# Varying a minibinder against ribosomal protein uS15

The starting design is a 92-residue minibinder that rests three helices against small ribosomal subunit protein uS15 from Anaplasma marginale.

Target sequence: MSITPAKKSELISEYKVKDGDTGSAYVQCAILSERIRNLTEHLKVHKKDFHCRRGLMVLVCKRRKGLQYVRNKYGNDAYLDLVKRLGIRDVFH

Starting design: STNTPAGLFRFTIALLEHLQPGGKVPPLSREMYERILGVLEDFRAEFAEEHREAEESGKSTPEEVAEARENVEEFEETIRKFQRAYERSLRQ

A model of the two together, with the target as the first chain:
Amino acid sequence: MSITPAKKSELISEYKVKDGDTGSAYVQCAILSERIRNLTEHLKVHKKDFHCRRGLMVLVCKRRKGLQYVRNKYGNDAYLDLVKRLGIRDVFH
Amino acid sequence: STNTPAGLFRFTIALLEHLQPGGKVPPLSREMYERILGVLEDFRAEFAEEHREAEESGKSTPEEVAEARENVEEFEETIRKFQRAYERSLRQ
Repeated sequence: MSITPAKKSELISEYKVKDGDTGSAYVQCAILSERIRNLTEHLKVHKKDFHCRRGLMVLVCKRRKGLQYVRNKYGNDAYLDLVKRLGIRDVFH
Repeated sequence: STNTPAGLFRFTIALLEHLQPGGKVPPLSREMYERILGVLEDFRAEFAEEHREAEESGKSTPEEVAEARENVEEFEETIRKFQRAYERSLRQ
């Protein structure tokens, strides 16, 4: 499940920062989050689309790696802020 | 719920989304841990097959072959991190 060019531009604008490395990681995590959201909604309707399930798993792992990069480079506060901005909920509480 | 394949898949995704370096998973029964690990191993096998097919087909670009290889390597590391996080959750 891809995103529209308009949505991609919106995410780039919202998550862009002056630090290119920070902006790149933030932007990439935001783009991944939108793709994850789209695939997740698709799978609620098309529960047996196993190709999509595999794709979703790939995207989740890539986003987690990007979030860990932010945490390692910019600290835990930056990581927690990004997780909050991306709407990643703790579903275990 | 985790009583269905779709529910177990969603729960597995949620666990991976919150897996932190050096962290723990929420309390899981051994049975649930093994079920989740089974889901992850099934995905690993699918990624490995995709990589093998990309290498052997002659129709995949070098970039596509590299991406397929990276998916396998990254997922295997994700499985190891999950296993370590479960082991940590068993310790106080």

The binder's first helix makes most of the contacts, reaching from target R53 across M57 and V60 to F92 in the target's tail. Its second helix meets target R54, M57 and V58, and its third lies by target C61 and K65. All structures and outcomes here are computed, so each comparison reflects a prediction rather than an experiment. Residues belong to the binder unless marked as the target's.

## F47L

F47, on helix 2, lies against target R54 and V58. Can leucine do the same job?

Predicted affinity falls. L47 only grazes those residues, suggesting that it lacks the ring's reach.

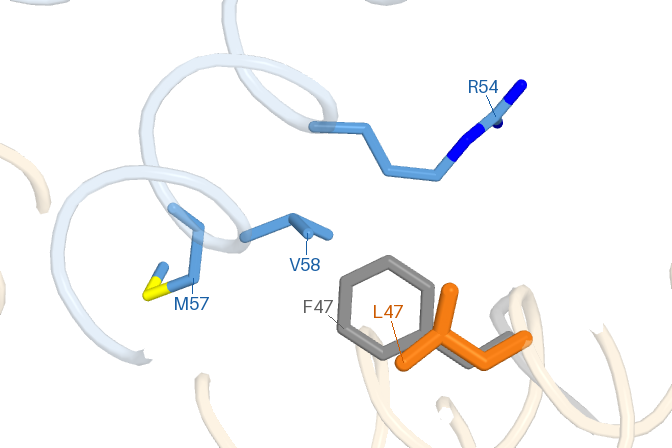
F47L beside target R54, M57 and V58, with the old side chain gray, the new one orange and target residues blue. Each close-up shows one of several predicted models, with close polar atoms joined by dashes; a bond that most other predictions lack is treated as absent in the text.

## P21T/F47Y

P21, on helix 1, touches target Q68, while F47 covers target R54 and V58. What if both take hydroxyl-bearing side chains?

The result is a predicted loss, and the binder shifts position. T21 meets target Y79 and V83, its backbone hydrogen-bonding to the former, and Y47 bonds to the backbone of target C61. Either replacement could be responsible.

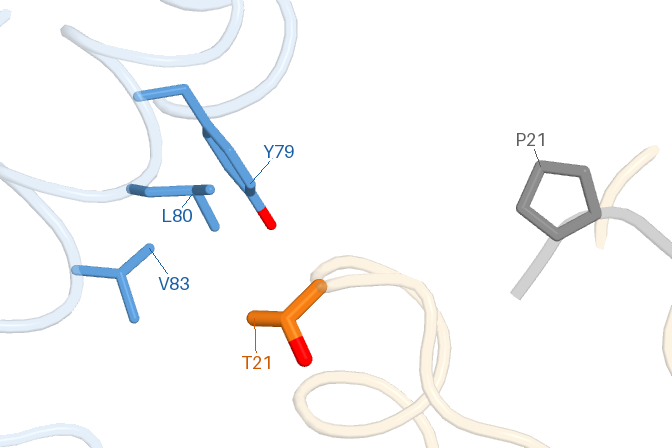
P21T near target Y79, L80 and V83, with the old binder laid onto the new pose.

## L15V/E74N

L15, on helix 1, contacts target F92, and E74, on helix 3, forms a salt bridge with target K65. How do shorter side chains fare?

Predicted affinity rises, and this candidate becomes the running best. V15 still touches target F92, while N74 hydrogen-bonds to target K65. This comparison alone cannot divide the credit.

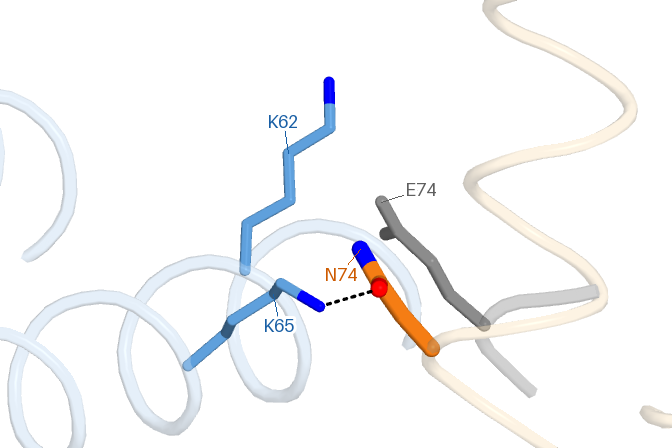
E74N with target K62 and K65.

## A14V/Q20K

On helix 1, A14 sits by target F92 and Q20 rests against target Y79. What do valine and lysine bring?

Together they lower predicted affinity. V14 reaches target D90, V91 and F92, but K20 hardly engages target R64 or Y79. A positive charge near that arginine may be unwelcome, though its effect is not isolated.

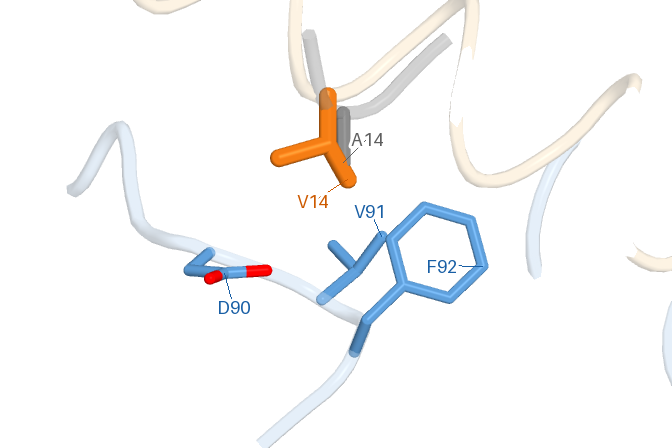
A14V with target D90, V91 and F92.

## E50W

E50, on helix 2, makes a salt bridge with target R54. Can a large aromatic ring substitute?

Predicted affinity drops. W50 leans on the arginine, but that contact apparently does not repay the lost charge pairing.

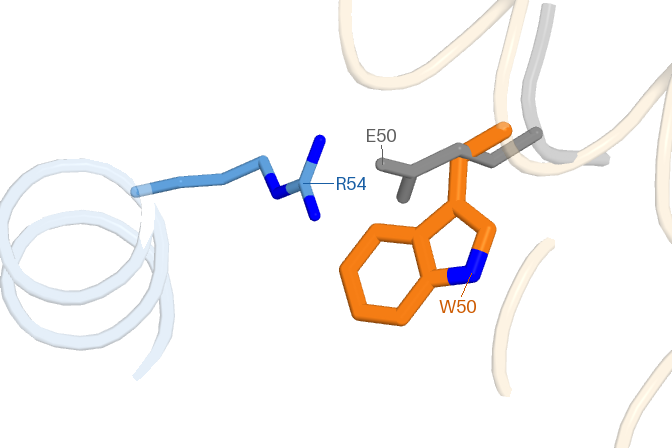
E50W beside target R54.

## A6Q

A6, early in helix 1, just brushes target K47 and R53. Does a longer, polar side chain matter here?

Predicted affinity is essentially unchanged, and the running best stands. Q6 only skims target K47 and K48, as might be expected at the interface's edge.

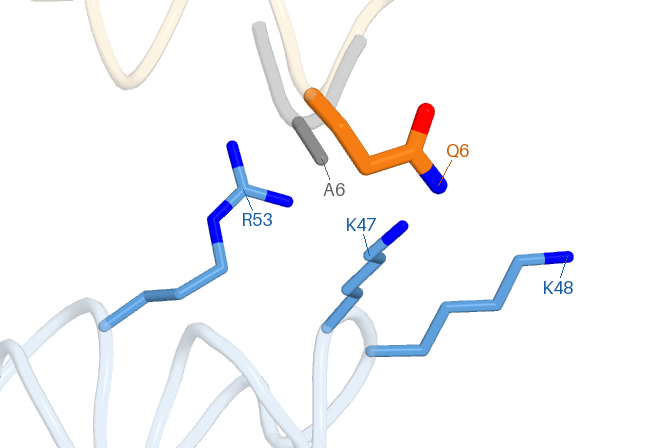
A6Q near target K47, K48 and R53.

## F9W

F9, on helix 1, nestles against target R53 and L56. What happens when its ring grows?

Predicted affinity falls sharply. W9 keeps both neighbors and adds target L43, but elsewhere the bridge from E50 to target R54 disappears, along with contacts to target M57 and V60. The bulkier ring may disturb how the binder sits.

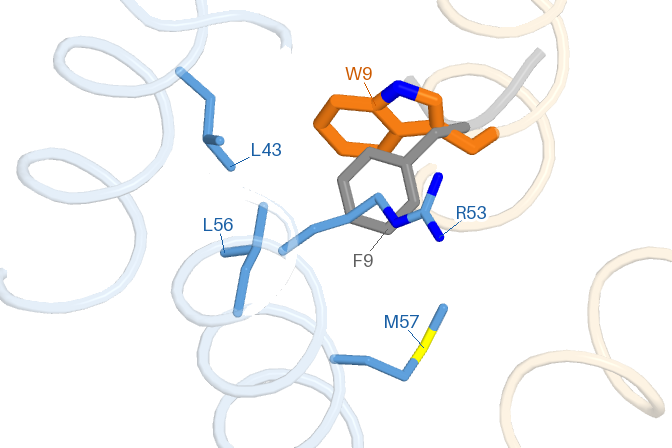
F9W among target L43, R53, L56 and M57.

## V15N/P26R

V15 and the loop residue P26 both touch target F92. How does that ring take to polar partners?

This candidate shows a predicted loss. Neither N15 nor R26 holds a lasting contact with the target, so the pair probably strips useful nonpolar cover from the ring.

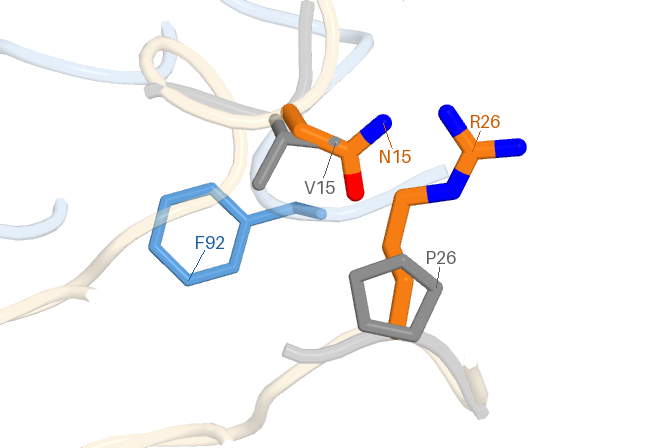
V15N and P26R around target F92.

## V15L

V15 sits against target F92. What does a return to leucine do?

It brings a slight predicted gain and is carried forward. L15 touches the same ring, perhaps fitting it a little better. The running best now differs from the start only by E74N, which points to that replacement as the source of the earlier gain.

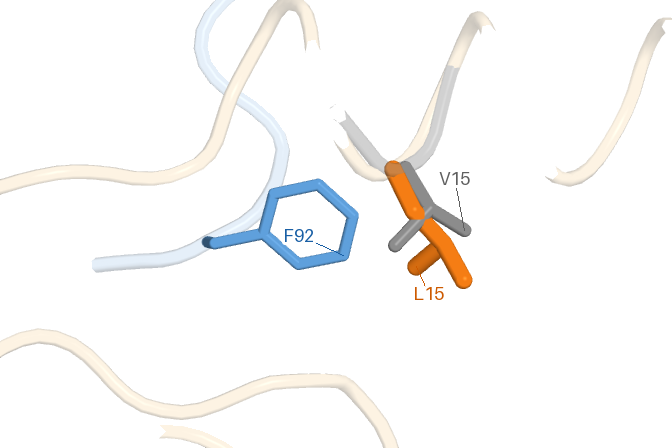
V15L beside target F92.

## N74D

N74 hydrogen-bonds to target K65. Does a negative charge change things?

Predicted affinity holds about level, so N74 stays. D74 forms a salt bridge with the lysine, while E50 loses its bridge to target R54, and the two may offset each other. With aspartate matching asparagine and glutamate trailing, length may matter more than charge here.

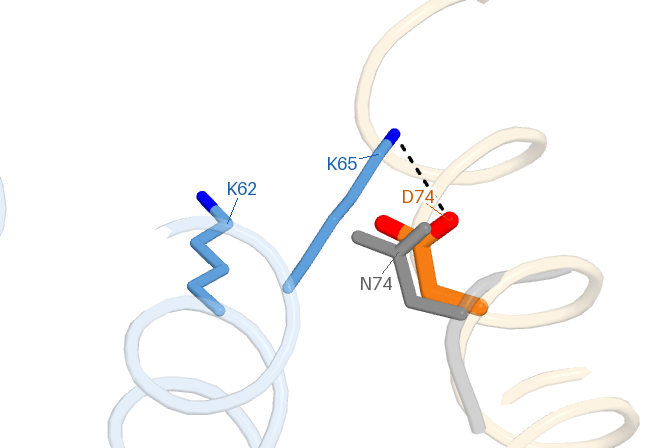
N74D with target K62 and K65.

## V25D/F75T

V25, in a loop, has no regular target partner, whereas F75, on helix 3, contacts target M57 and C61. What follows when both turn polar?

Predicted affinity edges up, and both replacements join the running best. D25 stays off the target and T75 scarcely reaches target C61, but L16, L40 and N74 gain contacts with target V60, M57 and C61, respectively. Removing the ring may let these neighbors settle, although D25 could also contribute.

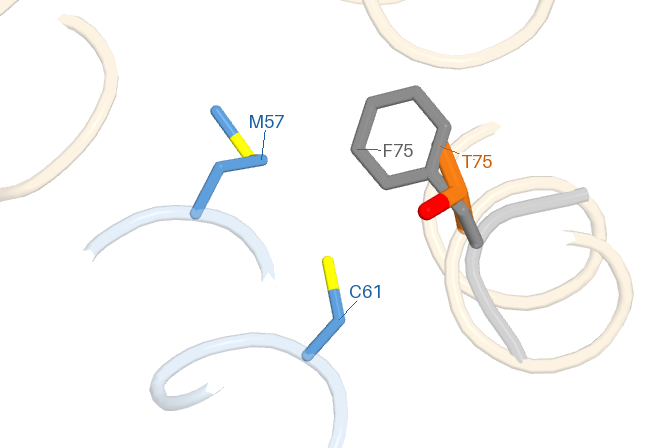
F75T near target M57 and C61.

## L15M/L40F

L15 meets target F92, and L40, on helix 2, meets target M57. How do other hydrophobic shapes compare?

Predicted affinity declines. M15 and F40 keep the same partners, and the contacts offer no clear explanation.

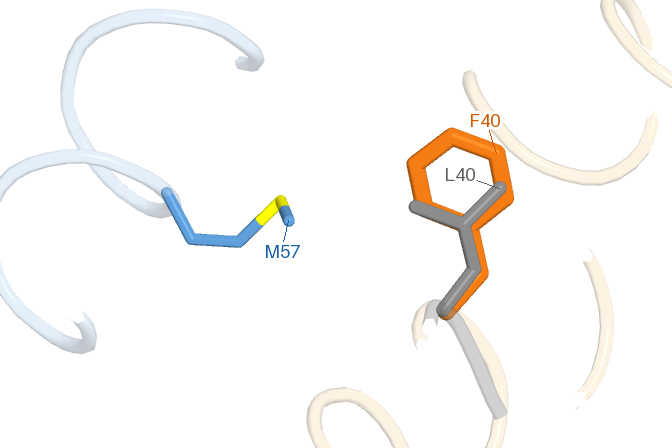
L40F beside target M57.

## L15V/F47L

L15 touches target F92, while F47 now spans target R54, M57 and V58. What if both shrink?

The pair gives a predicted loss. V15 keeps its partner, but L47 makes only glancing contact with target R54 and V58. Thinner packing is a likely cause, consistent with the earlier single replacements at both positions.

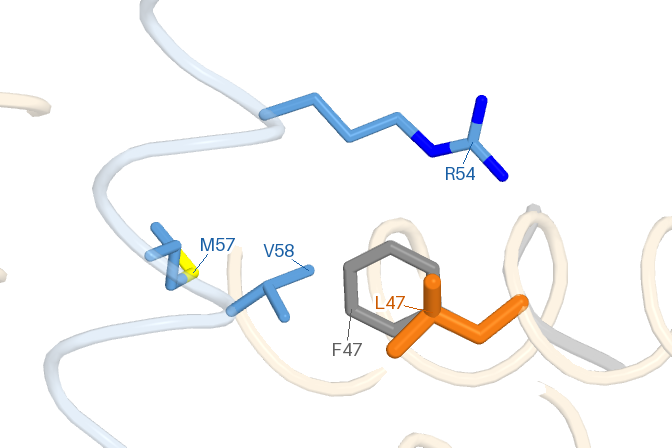
F47L with target R54, M57 and V58.

## E50Q

E50 pairs its charge with target R54. Will a neutral side chain of similar size serve?

Predicted affinity falls. Q50 makes little contact with the arginine. Taken with E50W, this suggests that the negative charge is what counts.

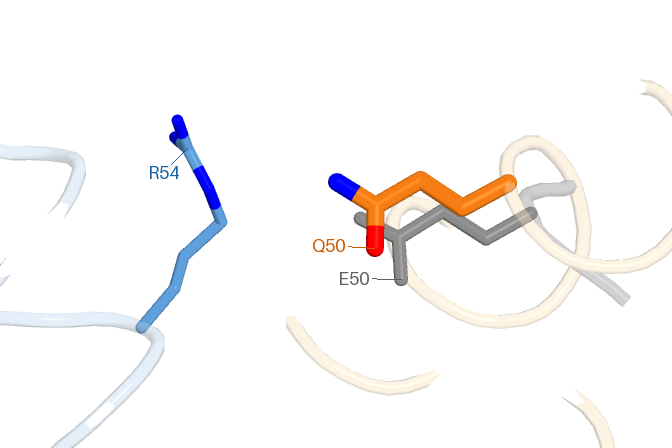
E50Q beside target R54.

## P21V

P21, at the end of helix 1, now lies against target R71 and Y79. What does valine do in its place?

Predicted affinity rises, and the replacement is kept. V21 contacts target I88 and D90, E17 also reaches target I88, and Q20 hydrogen-bonds to target R63 and the backbone of target V60. Removing proline's rigid ring plausibly lets this end of the helix reseat.

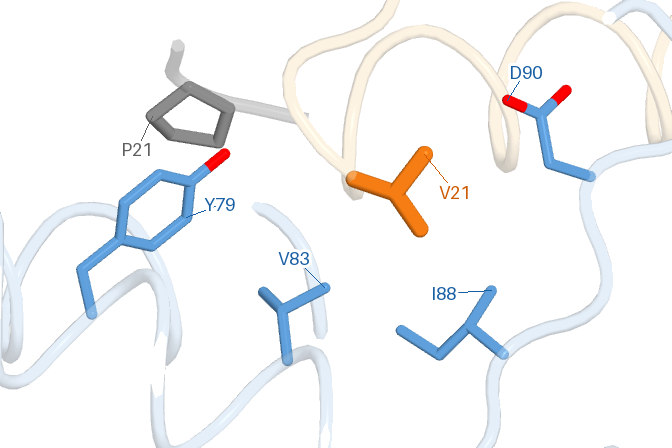
P21V near target Y79, V83, I88 and D90, with the old binder laid onto the new pose.

## P21V/V25D/E74N/F75T together

The overall best carries these four replacements. Its predicted affinity is far above that of the start, and its interface is modelled with confidence.

Final design: STNTPAGLFRFTIALLEHLQVGGKDPPLSREMYERILGVLEDFRAEFAEEHREAEESGKSTPEEVAEARENVENTEETIRKFQRAYERSLRQ

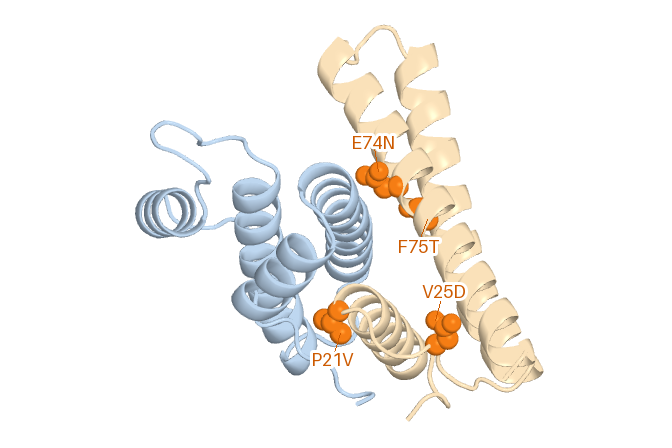
The final complex, with the target pale blue, the binder pale orange and side chains that differ from the start as orange spheres.

## What this target wants

The predictions favor hydrophobic cover for the target's L56, M57, V58 and V60, supplied by binder F9, I13, L16, L40, F43 and F47. Size matters: phenylalanine does much better than tryptophan at position 9, and better than leucine at 47. In the target's tail, F92 is met by binder F11, L15 and H18, with leucine slightly preferred to valine at 15. Valine at 21 reaches target I88 and outperforms proline.

Around that core, the favored design meets the target's arginines with acidic and polar groups: E46 and E50 at target R54, and E17 and Q20 at target R63. Position 74 does best with a short polar side chain, neutral or acidic, and position 75 need not be aromatic.

The predictions argue against enlarging F9, shrinking F47, removing the charge at 50, or making positions 15 and 26 polar together.